Nanobody replacements against a Bacillaceae shikimate kinase

The surface of shikimate kinase that this nanobody comes to cover is mostly helical, with a short loop and a little strand at its edges. It mixes acidic and polar side chains with aromatic and aliphatic ones. All structures and binding effects described here come from computation, and none is measured in a laboratory.

Target sequence: MGIVYLIGFMGSGKSTVGKKLGNVLQLPHVDMDSFIEEQTLRSISTIFSEMGENTFRNYESDVLKKIEHGVVSTGGGIVERRENIEWMKAKGTVIYLRTTFSEITNRLHNDSLRPLWKKSVSERRQLFEHRCDLYESFADYVVDTDNKGTKEIAEEIDRLLNNYI

Starting nanobody: QVQLQESGGGLVQAGGSLRLSCAASGRTSSIGIIGWFRQAPGKEREFVTAIGTFFGDTNYADSVKGRFTISRDNAKNTAYLQMNSLKPEDTAVYYCAGLTFGDFLSIDSYDYWGQGTQVTVSS

Co-folded model of the target and the binder:
Amino acid sequence: MGIVYLIGFMGSGKSTVGKKLGNVLQLPHVDMDSFIEEQTLRSISTIFSEMGENTFRNYESDVLKKIEHGVVSTGGGIVERRENIEWMKAKGTVIYLRTTFSEITNRLHNDSLRPLWKKSVSERRQLFEHRCDLYESFADYVVDTDNKGTKEIAEEIDRLLNNYI
Amino acid sequence: QVQLQESGGGLVQAGGSLRLSCAASGRTSSIGIIGWFRQAPGKEREFVTAIGTFFGDTNYADSVKGRFTISRDNAKNTAYLQMNSLKPEDTAVYYCAGLTFGDFLSIDSYDYWGQGTQVTVSS
Repeated sequence: MGIVYLIGFMGSGKSTVGKKLGNVLQLPHVDMDSFIEEQTLRSISTIFSEMGENTFRNYESDVLKKIEHGVVSTGGGIVERRENIEWMKAKGTVIYLRTTFSEITNRLHNDSLRPLWKKSVSERRQLFEHRCDLYESFADYVVDTDNKGTKEIAEEIDRLLNNYI
Repeated sequence: QVQLQESGGGLVQAGGSLRLSCAASGRTSSIGIIGWFRQAPGKEREFVTAIGTFFGDTNYADSVKGRFTISRDNAKNTAYLQMNSLKPEDTAVYYCAGLTFGDFLSIDSYDYWGQGTQVTVSS
């Protein structure tokens, strides 16, 4: 059984694409952020504010290692730990959903629920650039998402996984 | 395919303690969250507490924080609700519930329910 990991910056569509891709591939879909919130009985914002980011990263790594198959939508910060990257590369196929900073900014304009998006514009751009370098370095495949629908992106990923020419 | 059975209810004086049990049987590996709800006469069923089966993290309604403790024994597939410092307003039928995936605060998200056990706290 195979694992498909979706990586990308917050607002790149990992959750919605992941759900659609699970349907297309007839595989279960796990959204890691949702799973962590459900199993800790706390929002991610609450985990950050009351328990700290390192605690959230520990939950993230623990969940990652327990998933054995399916389509996995990861959090934007999954790449902040090298052990997570090494795990994903060893266990499955890593797909980077690449979205431009301007499109991310557009999608997240009024988002107040993401702790790391509450920073200044300069800090958000720096976070974006840092993480995109990591995503690009480790992904098996890159799929550009700007101006594409969820179904279109999921079908493109399906073709990549089948090595269609 | 999951069955939940509560036990341990009864009559207790105010300030006393009770321990409820929720025994799960069947395909219990599918349960991600075990919750306790209660329903007082003439009122809607309300959230009391829940425990996640993966990390063991807990959440409590404000009205029971500091007095109630949820725990579980994975080997026995049993969750426990220790109720201390009981008050007359804790009088209700207590229900154990199992949730596969979803919002632990939403009563409609729970897939499996026990029959309920009566807790009566006299003044």

Residues are numbered sequentially along each chain, not by an antibody scheme. Every replacement is in one of the nanobody's binding loops, CDR1 to CDR3. Each trial is built on and compared with the reference, the best design so far. The first reference is the starting nanobody, which has no reliably predicted position on the target.

1. Q: What does F104L do in CDR3? A: It gives a poorer predicted binder. Leucine keeps the position hydrophobic while giving up the aromatic ring. Neither version docks convincingly, so contacts cannot explain the drop, and the starting design remains the reference.

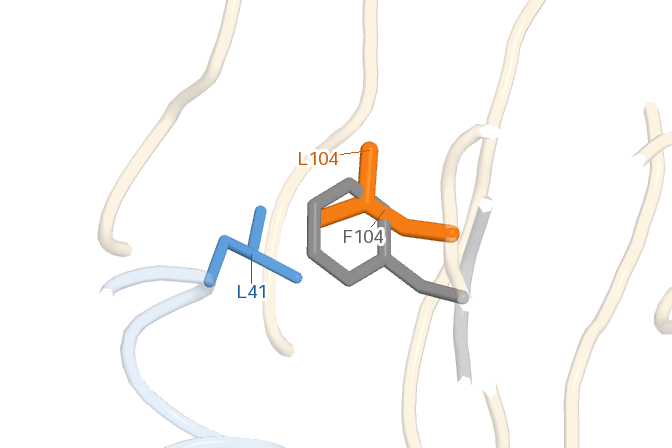
F104L is shown near target Leu41, with the old side chain gray, the new one orange and target residues blue. Throughout, dashed lines are the polar contacts of just the one model drawn; a bond that most other predictions lack is treated as absent in the text.

2. Q: How does T58F/G102D/F104W fare? A: This variant is inferior by the score. It adds an aromatic ring to CDR2, and a negative charge and a larger ring to CDR3. Its placement is still uncertain, so no interaction can be blamed, and none of the replacements is kept.

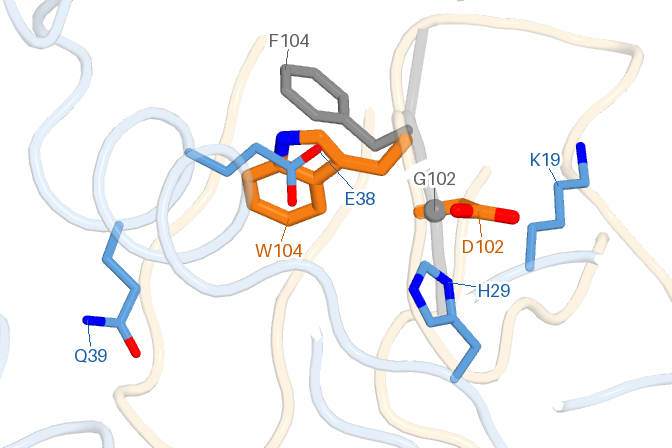
G102D and F104W are shown with target Lys19, His29, Glu38 and Gln39, the old binder laid onto the new pose.

3. Q: What comes of G52F/F55L/F104K? A: The result is a poorer predicted binder. CDR2 gains a ring at position 52 and loses one at 55, while CDR3 gains a positive charge. With no dependable pose before or after, the cause is unclear. The reference stands.

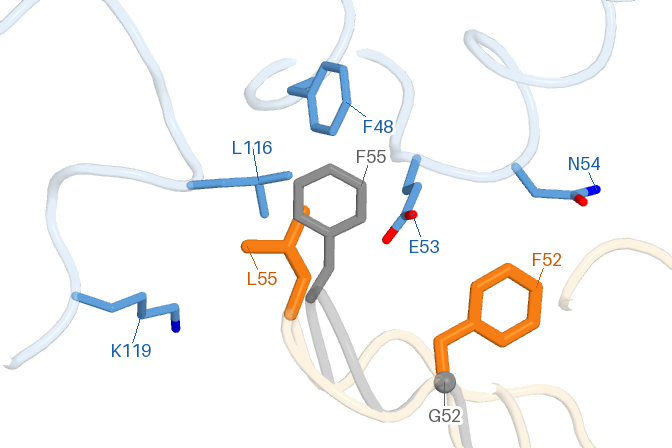
F55L and G52F are shown with target Phe48, Glu53, Asn54, Leu116 and Lys119, the old binder laid onto the new pose.

4. Q: What about T58Y alone, in CDR2? A: By the score it is inferior, and it is dropped. A large aromatic side chain takes the place of a small branched one, but the nanobody remains unsettled and there are no trustworthy contacts to interpret.

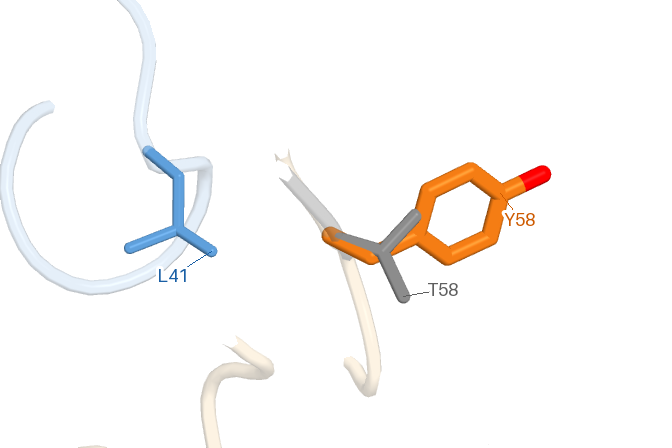
T58Y is shown with target Leu41.

5. Q: What is the effect of D57S in CDR2? A: It makes a better predicted binder and becomes the reference. The nanobody now adopts a credible pose, with its Ser57 resting against target Thr40. Serine is smaller than aspartate and uncharged, which may make it easier to fit beside this helix, on a surface that already carries acidic groups.

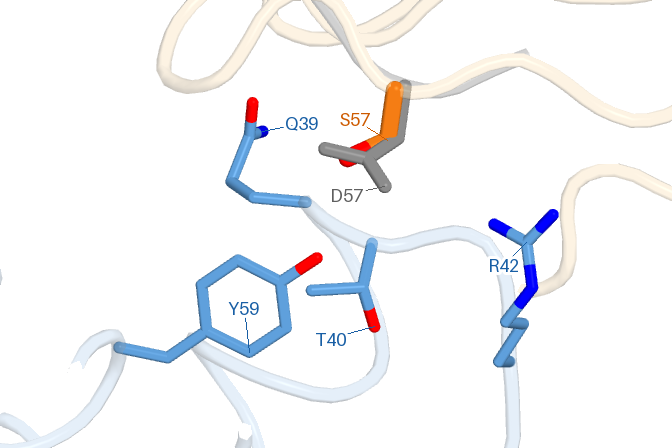
D57S is shown with target Gln39, Thr40, Arg42 and Tyr59.

6. Q: Where does A50P/S57A/F104M lead? A: To a far poorer predicted binder, which is discarded. In the reference, nanobody Ala50 grazes target Leu41, Phe104 leans on the same leucine, and Ser57 meets target Thr40. The variant has no reliable pose. Proline may distort the backbone at the base of CDR2, but its effect cannot be separated from the loss of the hydroxyl and the ring.

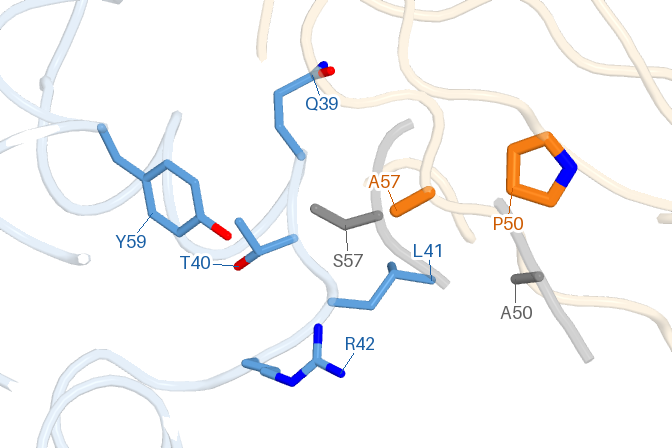
S57A and A50P are shown with target Gln39, Thr40, Leu41, Arg42 and Tyr59.

7. Q: How does I33F/I51L/G52R compare? A: It is far inferior by the score, and the reference is unchanged. Beforehand, Ile33 in CDR1 lies against target Glu38 and Leu41. In CDR2, Ile51 brushes target Leu41, and Gly52 brushes Gln39 and Leu41. Afterward the docking is uncertain. Phenylalanine and arginine may be too bulky so close to the target, though neither is tested alone.

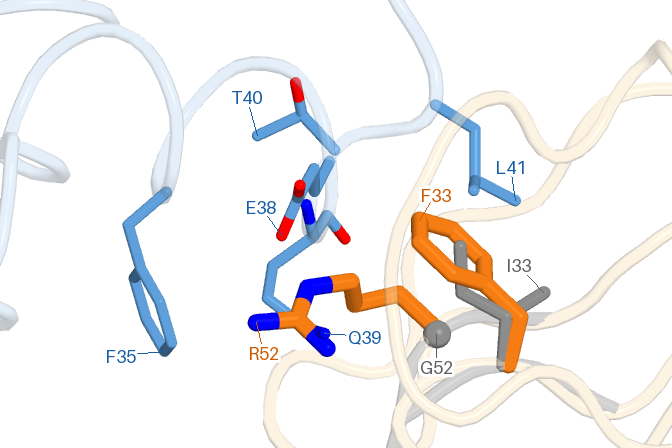
G52R and I33F are shown with target Phe35, Glu38, Gln39, Thr40 and Leu41, the variant laid onto the earlier design's pose.

8. Q: What happens with F55L/S57G/F101S? A: This is a far better predicted binder, and the new reference. Nanobody Leu55 keeps the old ring's contacts with target Gln39, Tyr59 and Val63, loses Thr40, and hydrogen-bonds to Gln39 through its backbone. Gly57 trades serine's contact with Thr40 for a hydrogen bond between its own backbone and that of Gln39. In CDR3, Ser101 hydrogen-bonds to target Glu38, where phenylalanine only rested against it. The unchanged nanobody Phe54 also reaches target Asp62. Smaller side chains plausibly let CDR2 settle closer to the helix, but the gain belongs to the set as a whole.

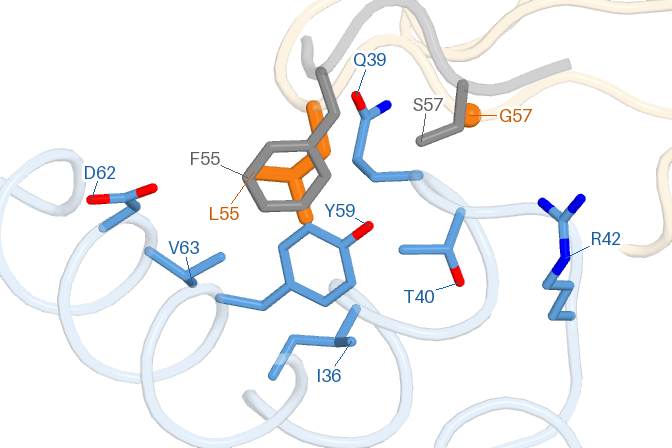
F55L and S57G are shown with target Ile36, Gln39, Thr40, Arg42, Tyr59, Asp62 and Val63.

9. Q: What does A50L/F54T/N59A do to CDR2? A: The design is far inferior by the score and is set aside. In the reference, nanobody Phe54 spreads over target Phe35, Gln39, Asp62, Val63 and Lys66. Nanobody Asn59 lies against target Leu41 and hydrogen-bonds to its backbone, while Ala50 just reaches it. No convincing pose survives. Threonine cannot cover as much as the ring and alanine lacks asparagine's amide, so either loss could contribute, as could crowding by Leu50.

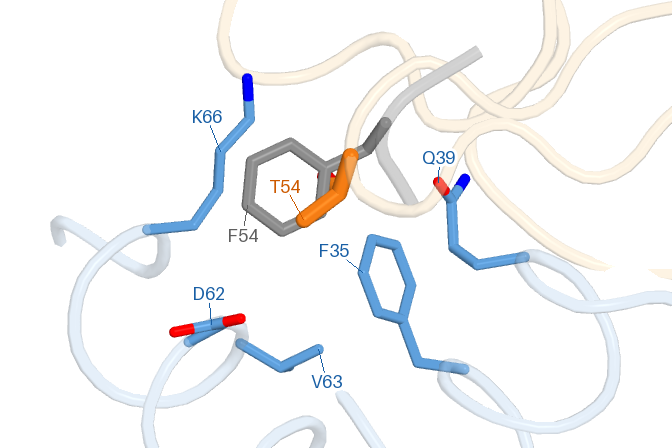
F54T is shown with target Phe35, Gln39, Asp62, Val63 and Lys66.

10. Q: And I33V/F54I/L55F, which swaps hydrophobic residues for others? A: It yields a far poorer predicted binder and is not kept. Valine shortens the side chain that meets target Glu38 and Leu41, isoleucine removes the broad ring at 54, and phenylalanine returns where leucine sits against target Gln39, Tyr59 and Val63. The placement becomes unreliable, suggesting that shape matters here as well as hydrophobicity.

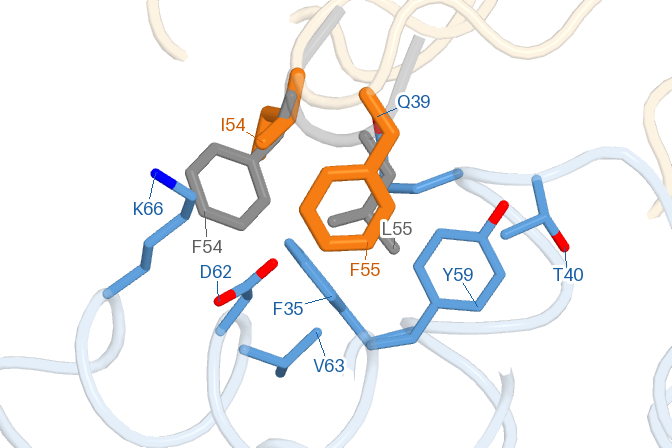
L55F and F54I are shown with target Phe35, Gln39, Thr40, Tyr59, Asp62, Val63 and Lys66.

11. Q: What does S101R change in CDR3? A: The variant is superior by the score and takes over as the reference. Where serine offers a hydrogen bond to target Glu38, arginine forms a salt bridge and also lies against Glu38 and Phe35. This lone replacement probably helps because its long side chain covers more surface while delivering a positive charge to the acid.

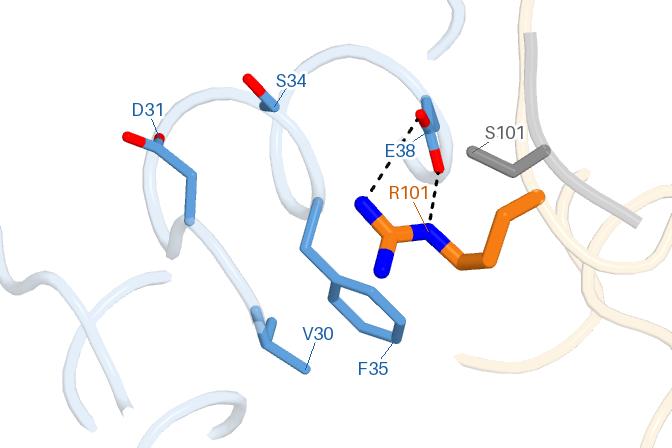
S101R is shown with target Val30, Asp31, Ser34, Phe35 and Glu38.

12. Q: How does F54I do by itself? A: It is a poorer predicted binder, so phenylalanine stays. Isoleucine preserves the backbone hydrogen bond to target Gln39 and the contacts with Gln39 and Lys66. It picks up Phe35 but loses Asp62 and Val63. The ring's reach across to this neighbouring helix appears to be worth more than the new contact.

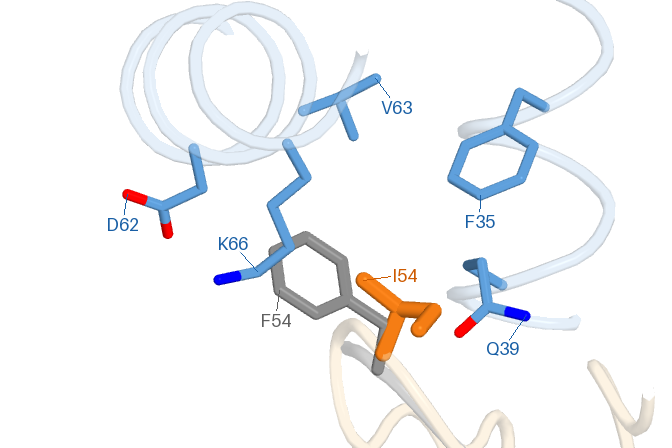
F54I is shown with target Phe35, Gln39, Asp62, Val63 and Lys66.

13. Q: What follows from I33H/T58M/G102K? A: A design far inferior by the score, which leaves the reference in place. Before the change, nanobody Ile33 contacts target Glu38 and Leu41, Thr58 skims target Thr40 through Arg42, and the backbone of Gly102 hydrogen-bonds to Glu38. The variant cannot be placed with confidence. Lysine might seem suited to a glutamate, but a side chain at 102 could obstruct the backbone's approach. The polar histidine or longer methionine could equally be responsible.

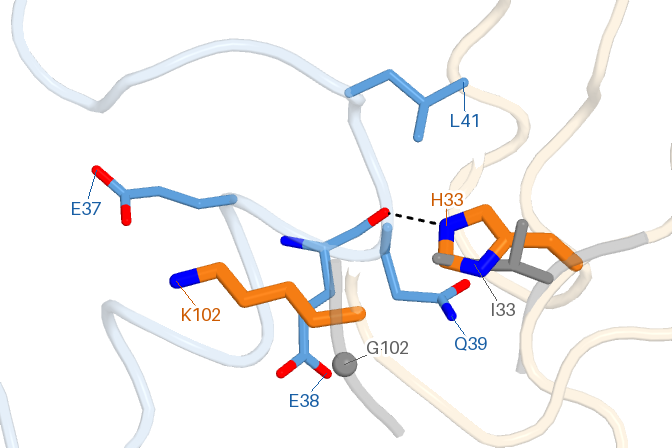
I33H and G102K are shown with target Glu37, Glu38, Gln39 and Leu41.

14. Q: How does G32T/G52R/F104Y turn out? A: It is a far poorer predicted binder and is not carried forward. In the reference, Gly32 in CDR1 hydrogen-bonds through its backbone to target Gln39, Gly52 lightly touches Gln39 and Leu41, and Phe104 rests on Leu41. The variant has no dependable pose. As in trial 7, arginine at 52 accompanies that loss, hinting at limited room, but again it comes with other replacements.

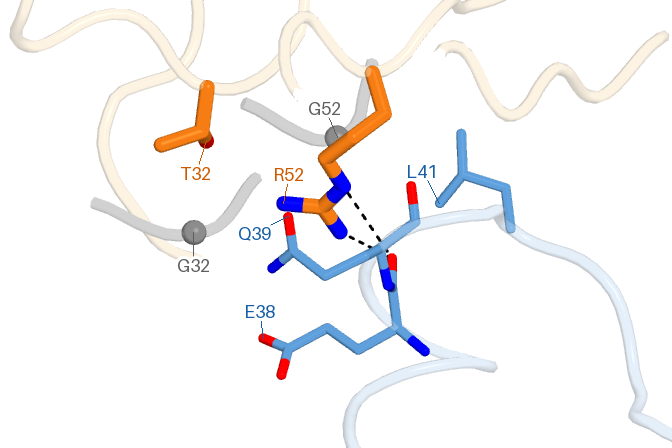
G52R and G32T are shown with target Glu38, Gln39 and Leu41.

15. Q: What is the result of G32Y/N59L/F104T? A: By the score it is far inferior, and the reference holds. Nanobody Tyr32 retains the backbone bond to target Gln39 and adds contact with Phe35. Leu59 and Thr104 both still touch target Leu41, but leucine cannot make asparagine's hydrogen bond to its backbone. Elsewhere in the nanobody, Ile33 leaves target Glu38, Arg101 leaves Phe35, and Gly102 loses its bond to Glu38. The tyrosine may be pushing CDR3 aside, although its role is not isolated.

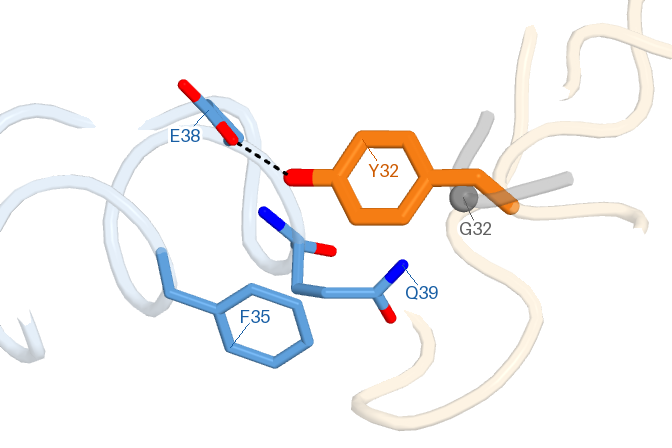
G32Y is shown with target Phe35, Glu38 and Gln39.

16. Q: What does L55V do in CDR2? A: It produces a far poorer predicted binder and is rejected. Valine keeps the backbone bond to target Gln39 and the contacts with Gln39 and Tyr59, but misses Thr40, which leucine touches in this reference. Nanobody Phe54 exchanges target Asp62 and Val63 for Phe35, and the backbone of Thr58 gains a hydrogen bond to target Arg42. The shorter, beta-branched side chain seems to shift the loop, drawing Phe54 away from the same residues lost in trial 12.

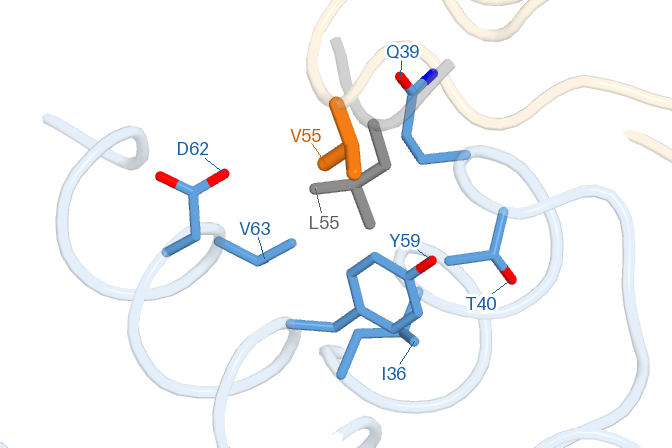
L55V is shown with target Ile36, Gln39, Thr40, Tyr59, Asp62 and Val63.

The best design overall is the one from trial 11, which differs from the start by F55L/D57G/F101R. It is a far better predicted binder than the starting nanobody, and its interface is modelled with confidence.

Final nanobody: QVQLQESGGGLVQAGGSLRLSCAASGRTSSIGIIGWFRQAPGKEREFVTAIGTFLGGTNYADSVKGRFTISRDNAKNTAYLQMNSLKPEDTAVYYCAGLTRGDFLSIDSYDYWGQGTQVTVSS

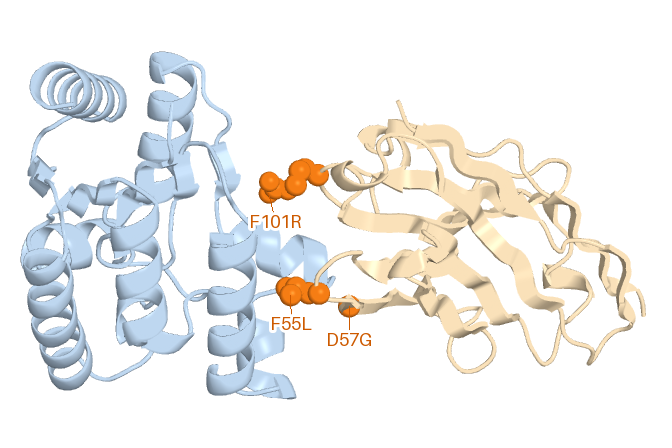
The whole final complex is shown with the target pale blue, the binder pale orange and the side chains that differ from the start as orange spheres.

What this target wants, according to the predictions, is a close fit around its Glu38, Gln39 and Leu41. Gln39 takes hydrogen bonds from the nanobody backbone at Gly32, Thr53, Phe54, Leu55 and Gly57. Glu38 pairs with nanobody Arg101 and the backbone of Gly102. Leu41 is covered by nanobody Ile33, Asn59 and Phe104, with Asn59 also bonding to its backbone.

The predictions favor a long, positively charged side chain at nanobody position 101, a small uncharged residue at 57, phenylalanine at 54 to reach target Asp62 and Val63, and leucine at 55 against target Thr40 and Tyr59. They disfavor aspartate at 57, isoleucine at 54 and valine at 55. They also argue against enlarging glycines 32, 52 and 102 or disturbing the residues around target Leu41, though at the modelled interface that evidence comes only from combined replacements.